A binder for this site on a Lactobacillus lactoylglutathione lyase family protein faces a mixed surface. It must cover nonpolar side chains and satisfy exposed backbone groups while accommodating nearby charges of both signs. All structures and binding outcomes here are computed predictions, not measurements.

Target sequence: MTIIALDHFVITVTDLNKSKNFYHEILGLPIVDEQNGFVSLQCGDQLIRLRKKTNGVNAIVAKQLETGVFDFCLQTDQPIKNVIAKYKSNNQEIISGPVEKHGAHGKMTSVYTRDPDGNLVEVCSYE

Starting minibinder: DRARRIAAFARRVLRENGIEAELELYEHKGRAFIKIRLPSGKVYDSPAEAPQVKQMLRWIIRHQ

The two are predicted to dock like this:
């Protein structure tokens, strides 16, 4: 048995419209599916799915649906200065960076922000 | 304008790949977006910017 890639992951959100504004409008991820309480965003060959928080005890969801528990990095093909400019023009707070880090393809430059639920969102550039 | 050029590009790519679709260029909060609806009723939406639209078009083509 061989795992060959990340296929998707789910971010549980408190306000779907605020999260759509962050991921779709600010970060520019295309919407490829939208249902009541559920949005699928394209991120390369992967999906990031936004799911509105539910209280169902029999639901197939993460054991703890707390806000702000995610910490992940998204790769851009643009210079990090373009990300900084986009965040500034949208009044999106940069909480750290630009800083040099090591990622999946070696040395990269990153900036950090928080999504509407307080998740740590890093954007990195290998330029 | 640039958003219209990107919409025309998207329409051309869909046509060249034999994909029947309705395409709407619209504005939301002063920003341009492209919505694409397939005959199946499936809907896609992207900022009207070249990198995002190209990425979404590749996704649509792959999932036919």
């Amino acid at each position: 048995m061989t795992i060959i890639a990340l296929d998707h992951f789910v971010i549980t959100v408190t306000d779907l419209n605020k999260s759509k504004n962050f991921y779709h409008e600010i970060l520019g991820l295309p919407i490829v599916d939208e249902q009541n309480g559920f949005v699928s965003l394209q991120c390369g060959d992967q999906l990031i799915r936004l799911r509105k928080k539910t209280n169902g005890v029999n639901a197939i969801v993460a054991k703890q649906l707390e806000t702000g528990v995610f910490d992940f990095c998204l790769q851009t093909d643009q210079p990090i200065k373009n990300v900084i400019a986009k965040y500034k023009s949208n009044n999106q707070e940069i909480i750290s960076g630009p800083v040099e880090k090591h990622g999946a393809h070696g040395k990269m430059t990153s900036v950090y922000t928080r999504d509407p639920d307080g998740n740590l969102v890093e954007v990195c550039s290998y330029e | 304008d640039r958003a219209r050029r990107i919409a025309a590009f998207a329409r051309r790519v869909l046509r060249e790949n034999g994909i029947e679709a309705e395409l709407e260029l619209y504005e939301h909060k002063g920003r341009a977006f492209i919505k694409i609806r397939l005959p199946s009723g499936k809907v896609y939406d992207s900022p009207a910017e070249a990198p995002q639209v190209k990425q979404m078009l590749r996704w649509i083509i792959r999932h036919q």

Each mutant is made from the running best, initially this minibinder, and compared with it. Edits are carried forward only where stated.

## Mutant 1: Lys42

Leucine goes in place of Lys42, which lies on the binder's third strand and grazes target Val32. The mutant ranks lower. Leucine finds no lasting contact, but so faint an interaction hardly explains the decline.

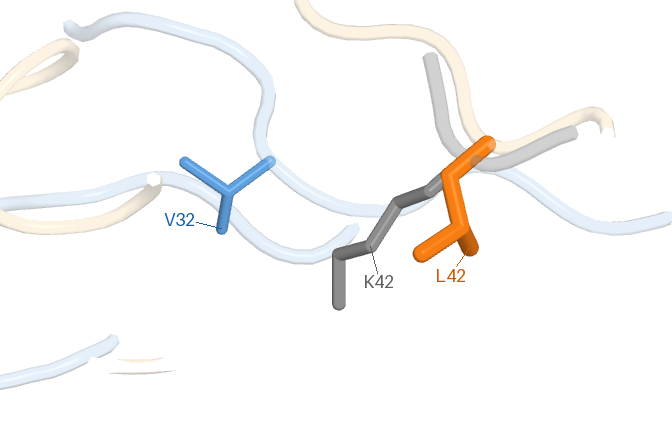
Leucine (orange) in place of Lys42 (gray), with target Val32 (blue). Here and below, any dashes link polar atoms that lie close in one sampled model; some don't hold up in repeat predictions, and the text doesn't count them.

## Mutant 2: His28

On the binder's first strand, arginine stands in place of His28, a hydrogen-bond partner of target Glu25. The ranking is essentially unchanged. Arginine lies against Glu25 and forms a salt bridge, perhaps offset by the loss of a hydrogen bond to target His24 and a salt bridge to target Asp45.

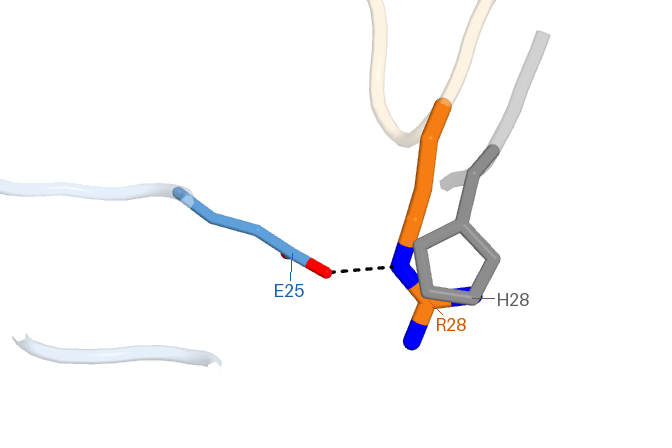
Arginine in place of His28, with target Glu25.

## Mutant 3: Arg31

The edit is proline in place of Arg31, a second-strand residue that hydrogen-bonds to the target's Asn90 and Glu25 backbone, close to the like charge of Lys86. It is predicted to be tolerated, without gain. Proline only brushes Lys86, so relief from repulsion may balance the lost polar contacts.

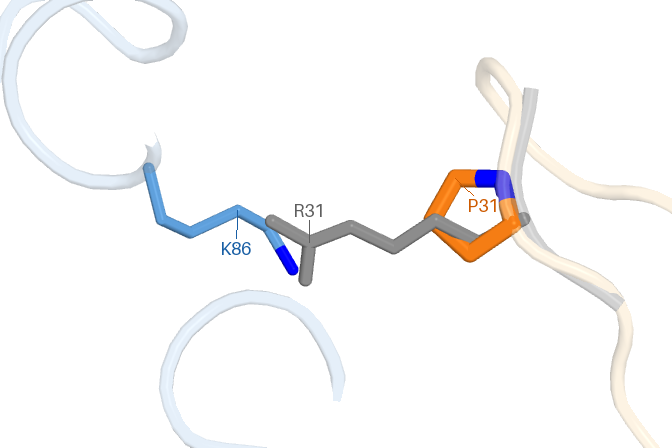
Proline in place of Arg31 near target Lys86, with the old binder laid onto the new pose.

## Mutant 4: Arg31

Glutamine now goes in place of the same Arg31. This mutant comes out ahead in the prediction and becomes the running best. Glutamine makes only glancing contact with target Glu25 and Lys86. Removing the positive charge plausibly helps, but proline also did that, so glutamine's polarity or better fit to a strand may matter too.

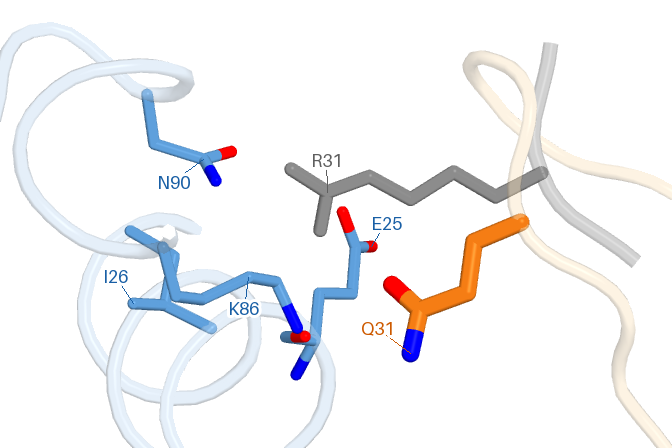
Glutamine in place of Arg31, with target Glu25, Ile26, Lys86 and Asn90.

## Mutant 5: Lys29, Lys42 and Pro51

This mutant has histidine in place of loop residue Lys29, isoleucine in place of Lys42, and lysine in place of Pro51 on the second helix. In the running best, Lys29 pairs with target Glu25, Lys42 bonds to target Asp33 and the Val32 backbone, and Pro51 skims target Asp77. Together the edits are expected to reduce affinity. Lys51 gains a salt bridge to Asp77, which may not repay those lost with the original lysines.

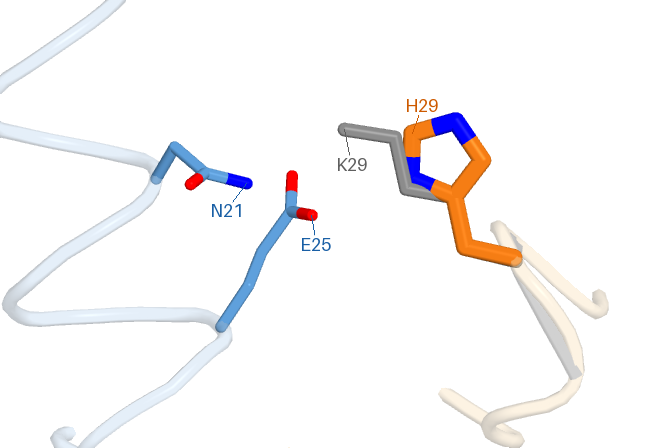
Histidine in place of Lys29, with target Asn21 and Glu25.

## Mutant 6: Asp45, Gln52 and Gln55

Serine goes in place of binder Asp45, which hydrogen-bonds to target His24 and pairs backbone to backbone with Ile31. The second helix receives tryptophan in place of Gln52, which touches target Pro30, and glutamate in place of Gln55, which bonds to target Gln42 and Gly44. The combination is predicted to be severely damaging. The binder can no longer be placed reliably, and no single edit can be blamed.

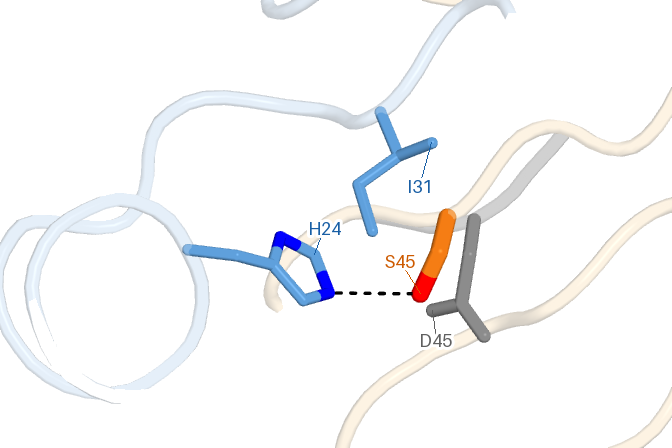
Serine in place of binder Asp45, with target His24 and Ile31.

## Mutant 7: Ser46

The third strand takes alanine in place of Ser46, which rests against target Pro30. The prediction scarcely moves. Alanine keeps that contact, suggesting that the hydroxyl is dispensable.

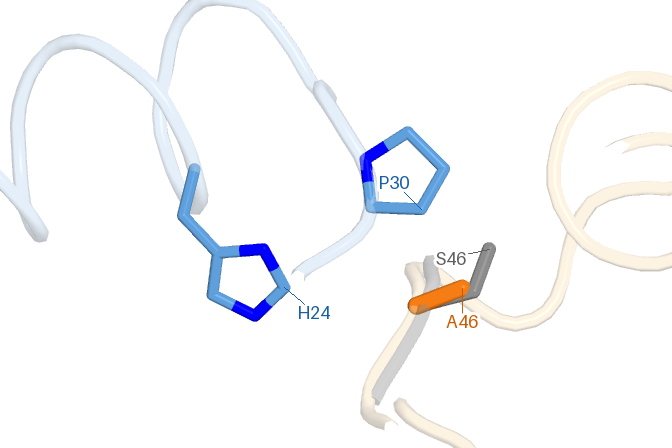
Alanine in place of Ser46, with target His24 and Pro30.

## Mutant 8: Tyr44, Asp45 and Met56

The binder carries aspartate in place of Tyr44, glutamate in place of Asp45, and phenylalanine in place of Met56. On the target, the first old residue touches Val32, the second His24 and Ile31, and the third Pro30 and Gln42. The mutant ranks far lower, with no dependable binding geometry. A charge beside nonpolar Val32 is one possible cause, though the edits cannot be separated here.

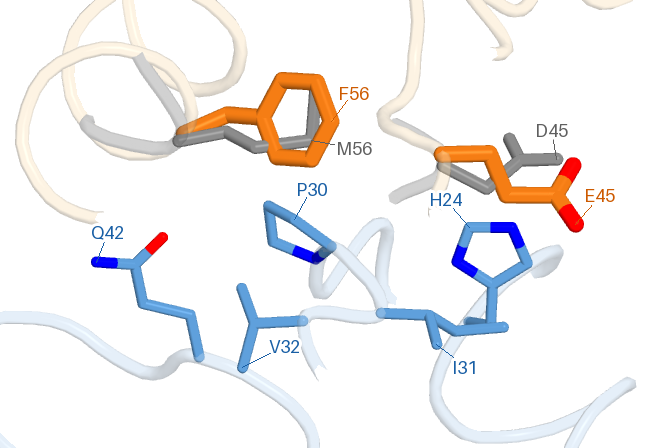
Glutamate in place of Asp45 and phenylalanine in place of Met56, laid onto the earlier pose near target His24, Pro30, Ile31 and Gln42.

## Mutant 9: Met56

Tryptophan goes in place of Met56, the second-helix residue lying on target Pro30. The edit is predicted to weaken binding. Tryptophan still meets Pro30 and adds a hydrogen bond to the target's Ile31 backbone, but binder Gln55 loses its backbone bond to target Gln42. The bulky ring may shift the helix.

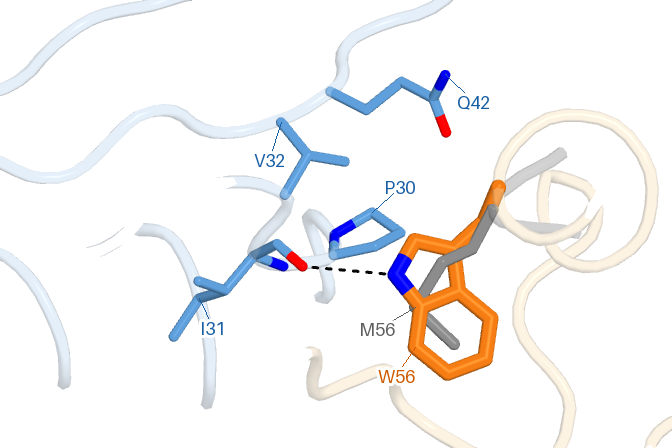
Tryptophan in place of Met56, with target Pro30, Ile31, Val32 and Gln42.

## Mutant 10: Gln31

Isoleucine stands in place of Gln31, which lightly touches target Glu25 and Lys86. The mutant comes out behind in the prediction. Those faint contacts persist, while binder Gln55 loses contacts with target Gln42 and Gly44. A nonpolar side chain probably suits the charged surroundings less well.

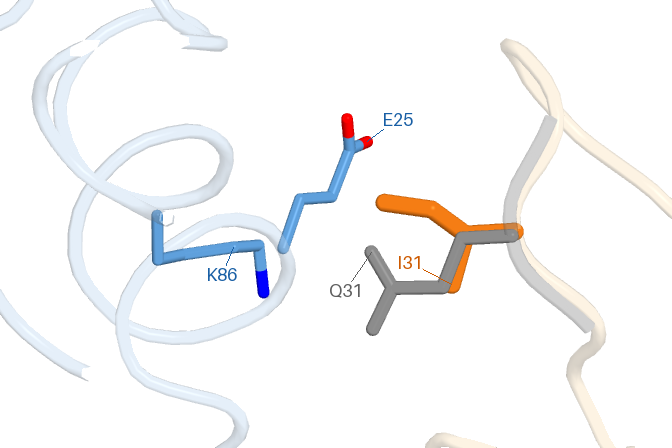
Isoleucine in place of Gln31, with target Glu25 and Lys86.

## Mutant 11: Gln52

Asparagine in place of Gln52 shortens a second-helix side chain that leans on target Pro30. The edit is expected to enhance affinity and joins the running best. Asparagine hydrogen-bonds to the backbone of target Gly28, which the shorter amide seems well placed to reach. Elsewhere, binder Gln31 bonds to the target's Glu25 backbone, and binder Trp59 and Arg62 regain contact with target Asp45.

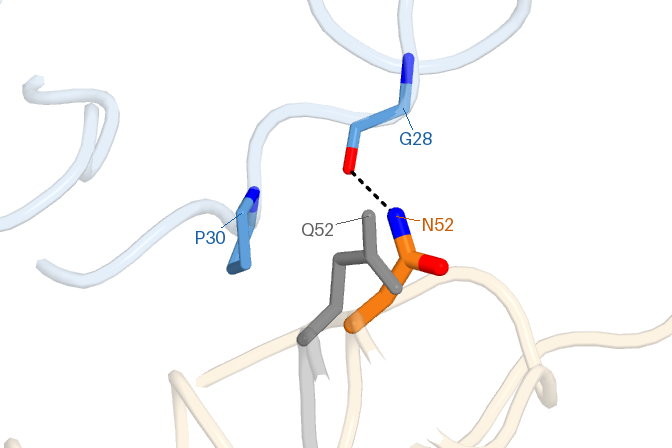
Asparagine in place of Gln52, with target Gly28 and Pro30.

## Mutant 12: Tyr44

Glutamate goes in place of Tyr44, whose ring covers target Val32 from the third strand. This is predicted to weaken binding greatly, and no reliable complex emerges. As with aspartate here, a carboxylate is probably too costly to strip of water against a nonpolar surface.

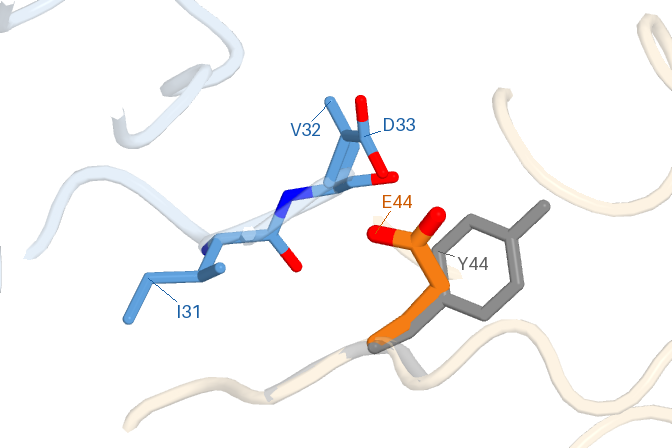
Glutamate in place of Tyr44, laid onto the earlier pose near target Ile31, Val32 and Asp33.

## Mutant 13: Ile6, Pro47 and Ala50

The edits are valine in place of Ile6 on the first helix, isoleucine in place of Pro47 on the third strand, and leucine in place of Ala50 on the second helix. Only Pro47 steadily touches the target, at Gly28. The set is predicted to be advantageous, and all three enter the running best. Ile47 keeps that contact, while Val6 and Leu50 make no steady ones. Binder Gln31 gains a hydrogen bond to target Lys86 as binder His28 loses one to target Glu25. Packing may improve, but no edit earns individual credit.

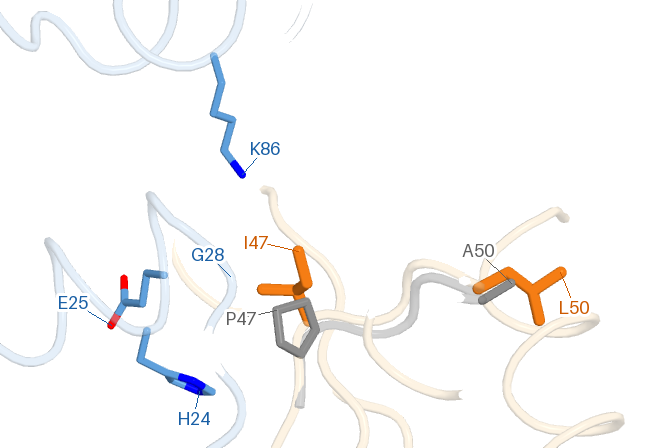
Isoleucine in place of Pro47 and leucine in place of Ala50, with target His24, Glu25, Gly28 and Lys86.

## Mutant 14: Ile47

Phenylalanine goes in place of Ile47, which sits against target Gly28. The mutant falls far behind in the prediction. The ring reaches target Glu25 as well as Gly28, but binder Gln31 loses its bond to the Glu25 backbone, suggesting crowding.

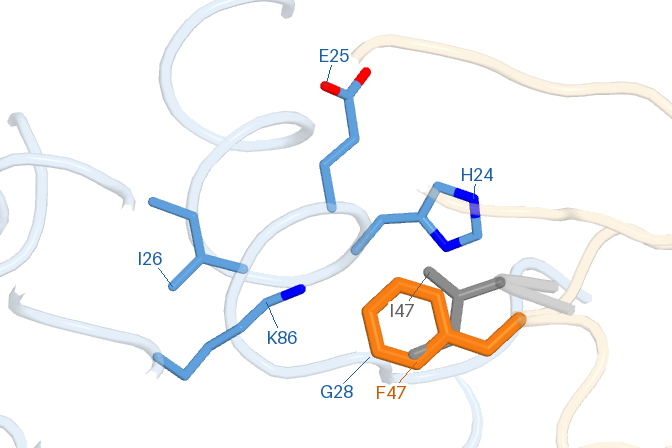
Phenylalanine in place of Ile47, with target His24, Glu25, Ile26, Gly28 and Lys86.

## Mutant 15: Trp59

The second helix takes tyrosine in place of Trp59, which spans target Val32, Gln42, Asp45 and Leu47. The result ranks lower. Tyrosine keeps these partners except Asp45, so the broader indole probably covers the patch better.

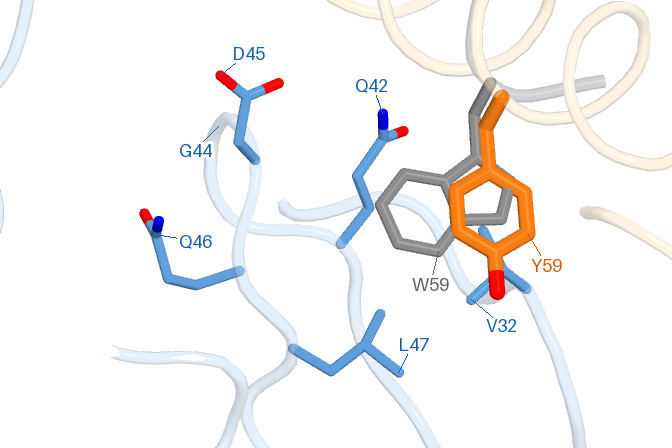
Tyrosine in place of Trp59, with target Val32, Gln42, Asp45 and Leu47.

## Mutant 16: Phe33, Val43 and Ser46

The binder's strands receive glutamate in place of Phe33, proline in place of Val43, and threonine in place of Ser46. Phe33 lies on target His24 and Glu25, Val43 skims target Ile31 through Asp33, and Ser46 meets target Pro30. Affinity is expected to drop sharply, and the binder's position becomes uncertain. Glutamate may repel Glu25 and proline may disrupt strand pairing, but neither effect is isolated.

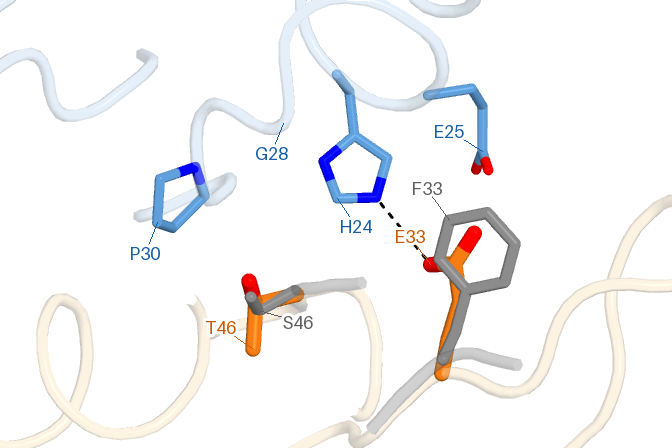
Glutamate in place of Phe33 and threonine in place of Ser46, with target His24, Glu25, Gly28 and Pro30.

## What the target asks of a binder

The overall best is mutant 13, which carries Val6, Gln31, Ile47, Leu50 and Asn52. It ranks far higher than the start, and its interface is predicted with confidence.

Final sequence: DRARRVAAFARRVLRENGIEAELELYEHKGQAFIKIRLPSGKVYDSIAELPNVKQMLRWIIRHQ

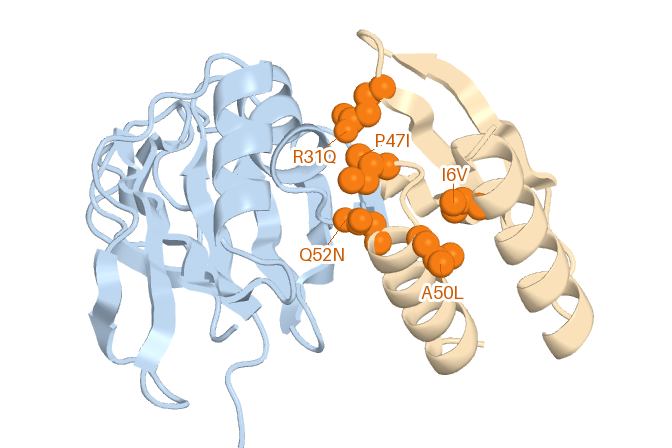
The final complex, with the target pale blue, the binder pale orange and side chains that differ from the start as orange spheres.

The predictions favor a binder strand whose Asp45 pairs with the backbone of target Ile31 and hydrogen-bonds to target His24. Around it, binder Tyr44 and Trp59 cover target Val32 with aromatic rings, binder Phe33 lies on target His24 and Glu25, and flexible binder Met56 joins a small residue at 46 against target Pro30. At the rim they favor neutral amides, Gln31 and Asn52, that reach the target's backbone. They disfavor an acid at binder position 44, nonpolar replacements for Gln31 or Lys42, a smaller ring at 59, and bulky rings at 47 or 56, even when those rings add contacts.